# Editing a nanobody against an F5/8 type C domain

The target was the F5/8 type C domain-containing protein from Bacillus sp. FJAT-27231.

Target sequence: MTNGTWVNPQISSASYSDSYRGDPISNGQFIGWNAKSQYGWITLNFTEPQTFDSVKISAYGQPASSETYTLYKDGGIKIGQSTQMVSEAGSAFVIPVTSGTYSSLTIYVSVGVGQSWAEIQQVLLGFNN

Starting nanobody (both chains are numbered sequentially): QVQLQESGGGLVQAGGSLRLSCAKSGRTLRIFIVGWFRQAPGKEREFVAAIVWSDGITNYADSVKGRFTILRDKGMNTAYLQMNSLEPEDTAVYYCAALLSDESGKTYENFWGQGTQVTVSS

All structures and outcomes here are computed predictions, plausible but unverified by experiment.

## The rim of the interface

Trial 1 combined L29F in CDR1 with E103L and E109Y in CDR3. Its predicted hold on the target was neither firmer nor looser than that of the working design, initially the starting nanobody. Binder positions 29 and 103 had no stable contact before or after, and 109 only grazed target Ser15, which may explain the tolerance. The edits were not kept.

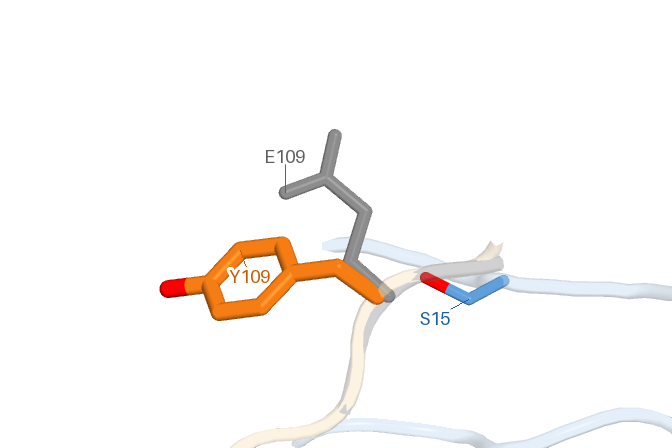
E109Y near target Ser15, with the old side chain gray, the new one orange and target residues blue. Throughout, dashed lines are the polar contacts of just the one model drawn; the text counts only contacts that most of the models share.

Trial 2 made G56L in CDR2. The model placed it ahead of the working design, which it replaced. Neither glycine nor leucine touched the target consistently, and binder Tyr108 lost contact with target Asp74, so the contacts did not explain the gain. Leucine may have helped by restricting a flexible loop.

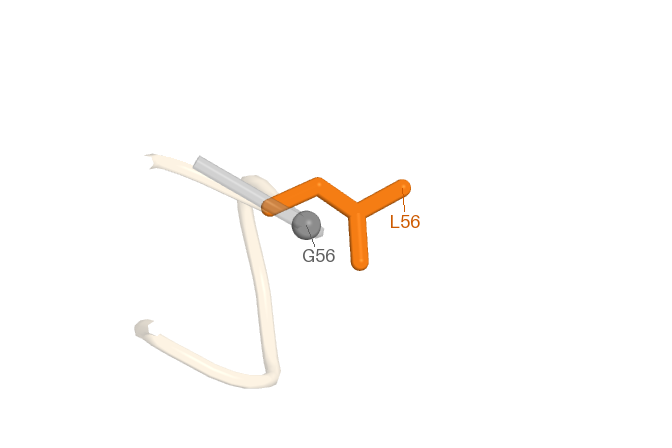
G56L, with no target residue close enough to be drawn.

## The aromatic surface at target Trp41 and Tyr72

Trial 3 made L99Y in CDR3. This variant was predicted to engage the target far less strongly than the working design and was discarded. Leucine had rested against target Trp41. Tyrosine kept that contact, reached target Tyr16 and hydrogen-bonded to Ser15 and Thr43, but binder Tyr108 and Asn110 lost backbone hydrogen bonds to target Asn45 and Ser15, respectively. The new contacts may have come at the cost of the loop's fit.

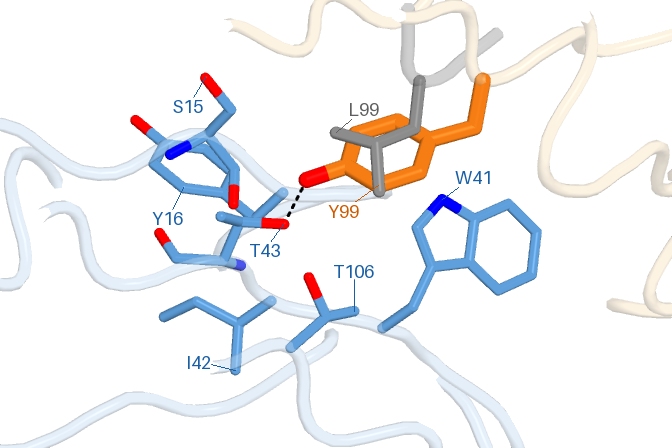
L99Y among target Ser15, Tyr16, Trp41 and Thr43.

Trial 4 combined F32N and I33V in CDR1 with A97G in CDR3. Its modelled grip was far looser than the working design's, and it was dropped. Binder Phe32 had lain against target Tyr72, Gly76 and Thr106, while Ile33 met target Trp41 and Ala97 brushed it. The variant could not be placed reliably. Loss of hydrophobic surface was a plausible cause, though no edit was isolated.

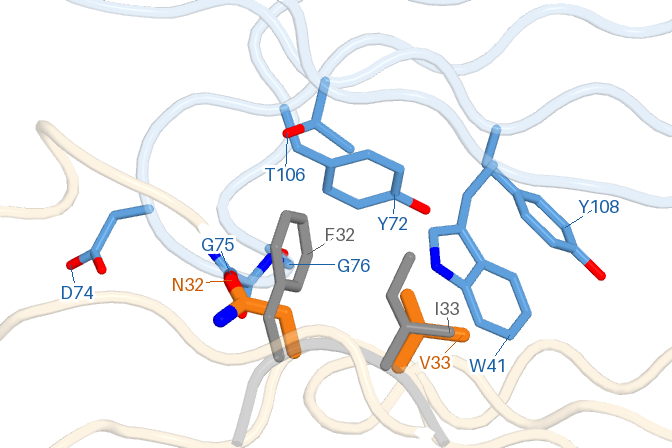
F32N and I33V near target Trp41, Tyr72, Gly76 and Thr106.

## CDR2 and the neighbouring loops

Trial 5 combined I57V in CDR2 with A97G and T107D in CDR3. If tested, it would be expected to trail the working design, so it was set aside. Binder Ile57 had skimmed target Tyr72, Lys78 and Tyr108, but valine made no lasting contact. Binder Thr107 had nestled against target Asn45, which aspartate scarcely reached, while position 97 stayed marginal to target Trp41. These small losses may have added up.

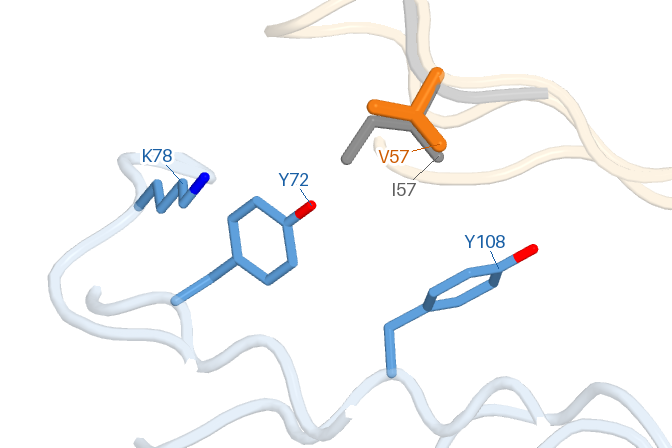
I57V near target Tyr72, Lys78 and Tyr108.

Trial 6 combined F32V and V34L in CDR1 with D55Q in CDR2. Predicted binding was far weaker than the working design's, and the edits were dropped. No dependable complex emerged. The edits removed the binder's Phe32 ring, enlarged Val34 near target Trp41, and neutralized Asp55, which had hydrogen-bonded to target Tyr72 and formed a salt bridge with Lys78. Any of these could have contributed.

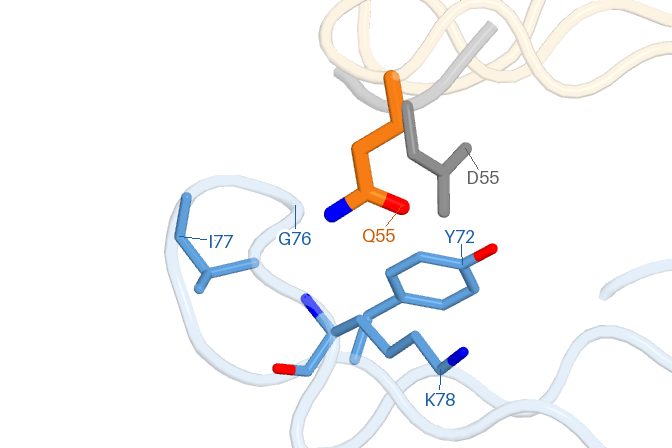
D55Q beside target Tyr72 and Lys78.

Trial 7 combined W53F in CDR2 with K106R and E109Q in CDR3. Its computed hold was about as firm as that of the working design, which stayed in place. Binder position 53 remained without stable contact, and 109 still grazed target Ser15. Arg106, long and positive like lysine, preserved the contacts with target Asp74 and Ser103 and the backbone hydrogen bond to Ser104.

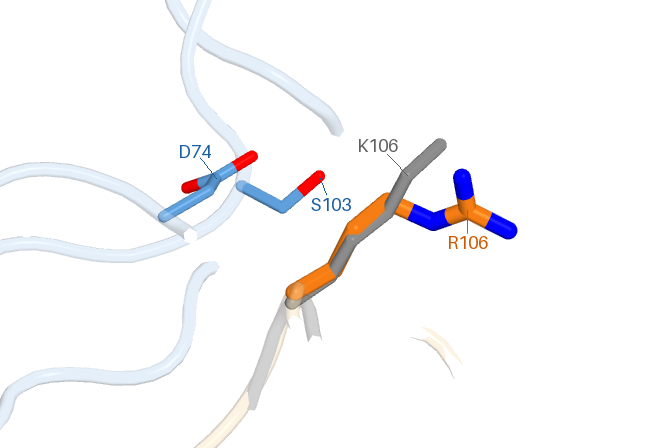
K106R beside target Asp74 and Ser103.

## CDR3 along the target's strands

Trial 8 combined A97M, L99Q and Y108T, all in CDR3. It was predicted to fall behind the working design and was not kept. Binder Met97 reached target Ser17 and Trp41, while Gln99 traded leucine's Trp41 contact for a touch on Ser15 and a hydrogen bond to Thr43. Binder Tyr108 had contacted target Thr43 and hydrogen-bonded to Asn45, Gly75 and Gly76; threonine instead bonded through its backbone to Ser15. Binder Gly105 also lost its bond to target Gly75, suggesting a shifted loop.

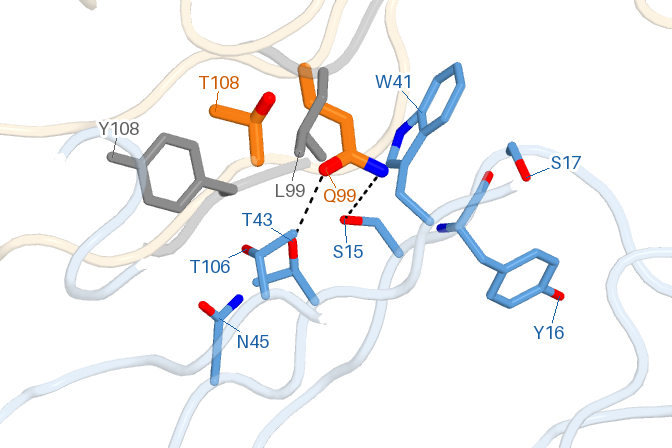
Y108T and L99Q near target Ser15, Trp41, Thr43 and Asn45.

Trial 9 combined I57L and N59M in CDR2 with N110Y in CDR3. The model had it engaging far less strongly than the working design, and it was rejected. Binder Leu57 gained contact with target Thr70 and Tyr108, but Met59 lacked asparagine's hydrogen bond to that tyrosine. Binder Asn110 had hydrogen-bonded to target Ser15, Tyr16 and Trp41; tyrosine kept only the Trp41 bond. Binder Glu44 also lost its salt bridge to target Lys36. The added packing apparently did not make up for the polar losses.

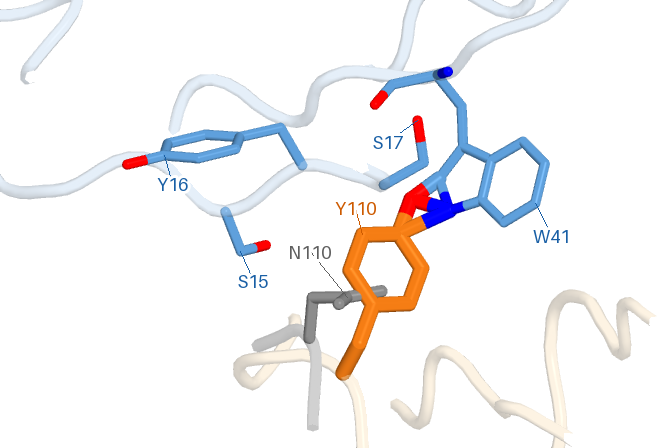
N110Y beside target Ser15, Tyr16, Ser17 and Trp41.

Trial 10 made L99I alone in CDR3. Its predicted hold was far looser than the working design's, so leucine stayed. Isoleucine still met target Trp41, and the only loss was binder Lys106's contact with target Ser103, too little to explain the result. Isoleucine branches nearer the backbone, so this site probably demanded a particular shape as well as hydrophobicity.

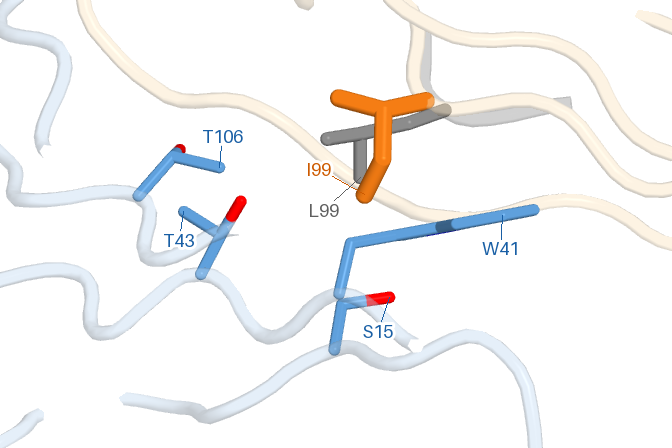
L99I near target Ser15, Trp41, Thr43 and Thr106.

Trial 11 combined I57K in CDR2 with D102S and Y108S in CDR3. It was expected to come out ahead of the working design and took its place. Binder Lys57 settled against target Tyr108, which isoleucine had only skimmed, while position 102 remained without stable contact. Binder Ser108 gave up tyrosine's bonds to target Gly75 and Gly76 but, unlike threonine earlier, kept the Thr43 contact and the backbone bond to Asn45. Binder Phe32 gained contact with target Gly75, and binder Ala50 with Trp41. The loops may have seated better, but no single edit could be credited.

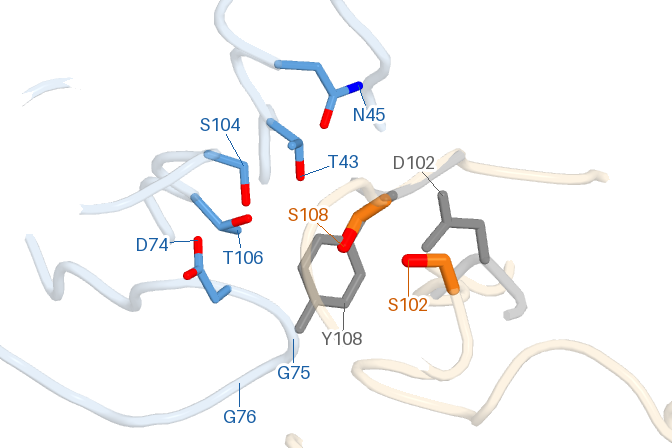
Y108S and D102S with target Thr43, Asn45, Gly75 and Gly76.

## The target's Gly75 loop and Ser15 to Ser17 edge

Trial 12 combined S101H, G105R and N110Y in CDR3. Computed engagement was far weaker than the working design's, and the edits were discarded. Binder His101 added target Asp74 to serine's contact with Gly75, but Arg105 lost glycine's backbone hydrogen bond to Gly75. Binder Tyr110 lost asparagine's bonds to target Tyr16 and Trp41, and binder Trp112 left target Ser17. Larger side chains may have disturbed both ends of this contact surface.

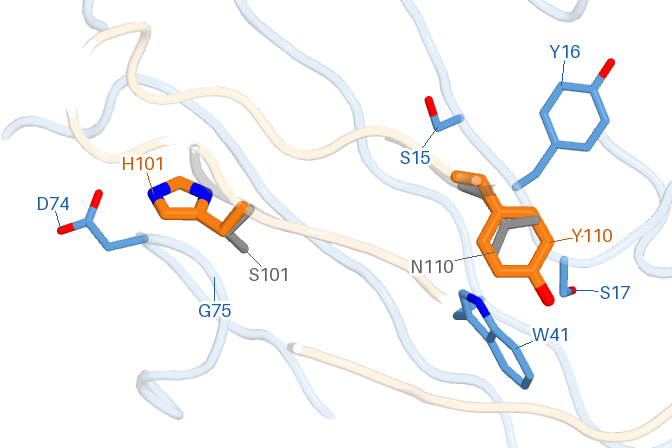
N110Y and S101H with target Ser15, Tyr16, Trp41, Asp74 and Gly75.

Trial 13 combined I33F in CDR1 with L99E and E109H in CDR3. The modelled grip was far looser than the working design's, and it was dropped. Binder Phe33 extended beyond target Trp41 to Tyr72, Thr106 and Tyr108, while His109 remained peripheral. Binder Glu99 added hydrogen bonds to target Ser15, Trp41 and Thr43, but binder Ala50 and Lys57 lost their aromatic partners. Burying a charge is costly, and the result also fitted a preference for leucine's shape at 99.

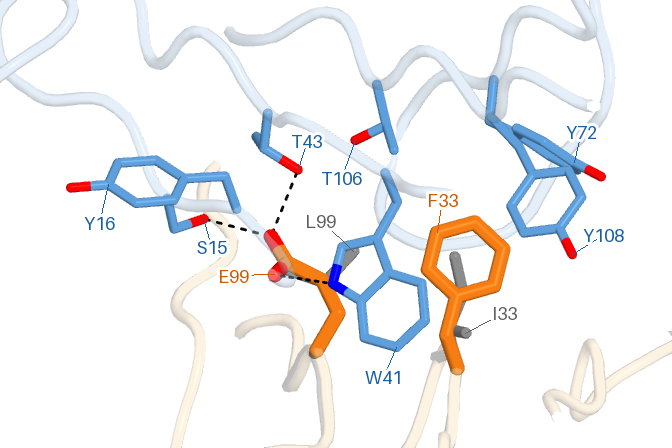
L99E and I33F near target Ser15, Trp41, Thr43, Tyr72 and Tyr108.

Trial 14 combined K57L in CDR2 with K106Y and N110R in CDR3. It was predicted to rank behind the working design and was not adopted. Binder Leu57 still met target Tyr108, but Tyr106 lost lysine's backbone bond to target Ser104. Binder Arg110 kept its bonds to target Ser15 and Tyr16 yet lost the one to Trp41, and binder Trp112 again left target Ser17. Compact asparagine seemed to suit this edge better than either larger replacement, though none was tried alone.

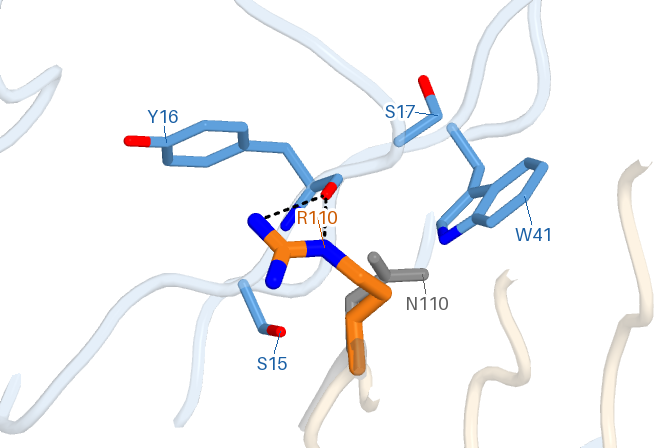
N110R beside target Ser15, Tyr16, Ser17 and Trp41.

## The hydrophobic centre

Trial 15 combined I33F in CDR1, V52I in CDR2 and L99Y in CDR3. It was predicted to bind far less strongly than the working design and was rejected. Binder Ile33 and Leu99 had rested on target Trp41, and binder Val52 on Tyr72. With all three enlarged, the model found no trustworthy arrangement. Crowding was possible, although L99Y alone had already been very unfavorable.

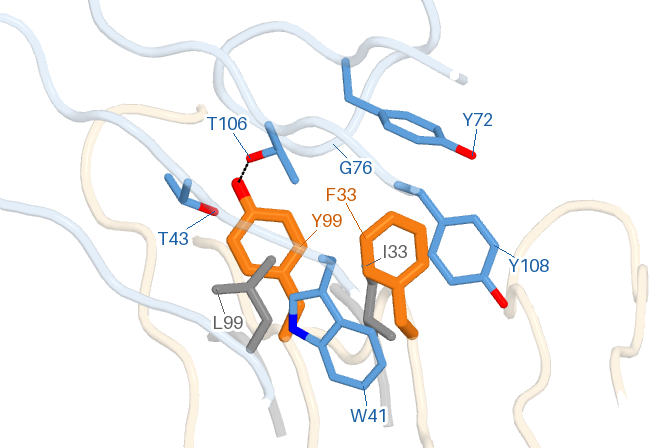
L99Y and I33F near target Trp41, Thr43, Tyr72 and Tyr108.

## What the target wants

The best design came from trial 11 and carried G56L, I57K, D102S and Y108S. It was predicted to bind far better than the start, with a confidently modelled interface.

Final sequence: QVQLQESGGGLVQAGGSLRLSCAKSGRTLRIFIVGWFRQAPGKEREFVAAIVWSDLKTNYADSVKGRFTILRDKGMNTAYLQMNSLEPEDTAVYYCAALLSSESGKTSENFWGQGTQVTVSS

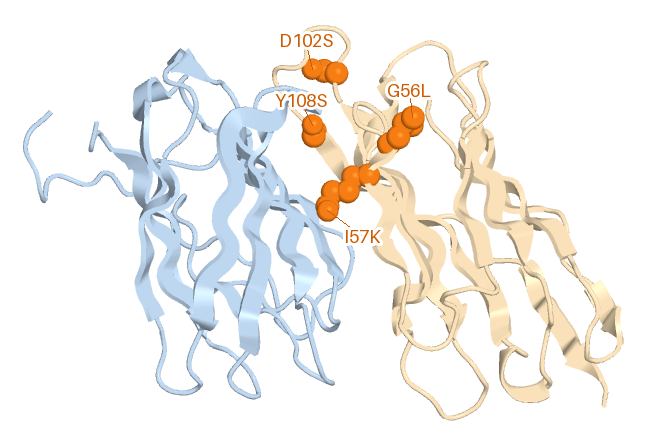
The final complex, with the target pale blue, the binder pale orange and side chains that differ from the start as orange spheres.

The predictions favored a closely fitted hydrophobic centre: binder Ile33, Phe37, Ala50 and especially Leu99 against target Trp41, with binder Phe32 and Val52 against Tyr72. Around it, they favored compact hydrogen-bonding residues, namely binder Asn110 at target Ser15, Tyr16 and Trp41, and binder Asn59 at target Tyr108. The binder's CDR3 backbone bonds from Gly105, Lys106 and Ser108 to target Gly75, Ser104 and Asn45, respectively, appeared worth preserving. So did the framework contacts of binder Arg45 with target Asp18, Phe47 with Tyr39, and Trp112 with Ser17.

Leucine at binder position 56 was favored on its own, whereas Lys57, Ser102 and Ser108 were supported only as a set. The predictions argued against replacing binder Leu99, even with its isomer, and, on evidence from combined edits, against shrinking Phe32 or enlarging Asn110. Extra contacts alone were a poor guide to predicted binding.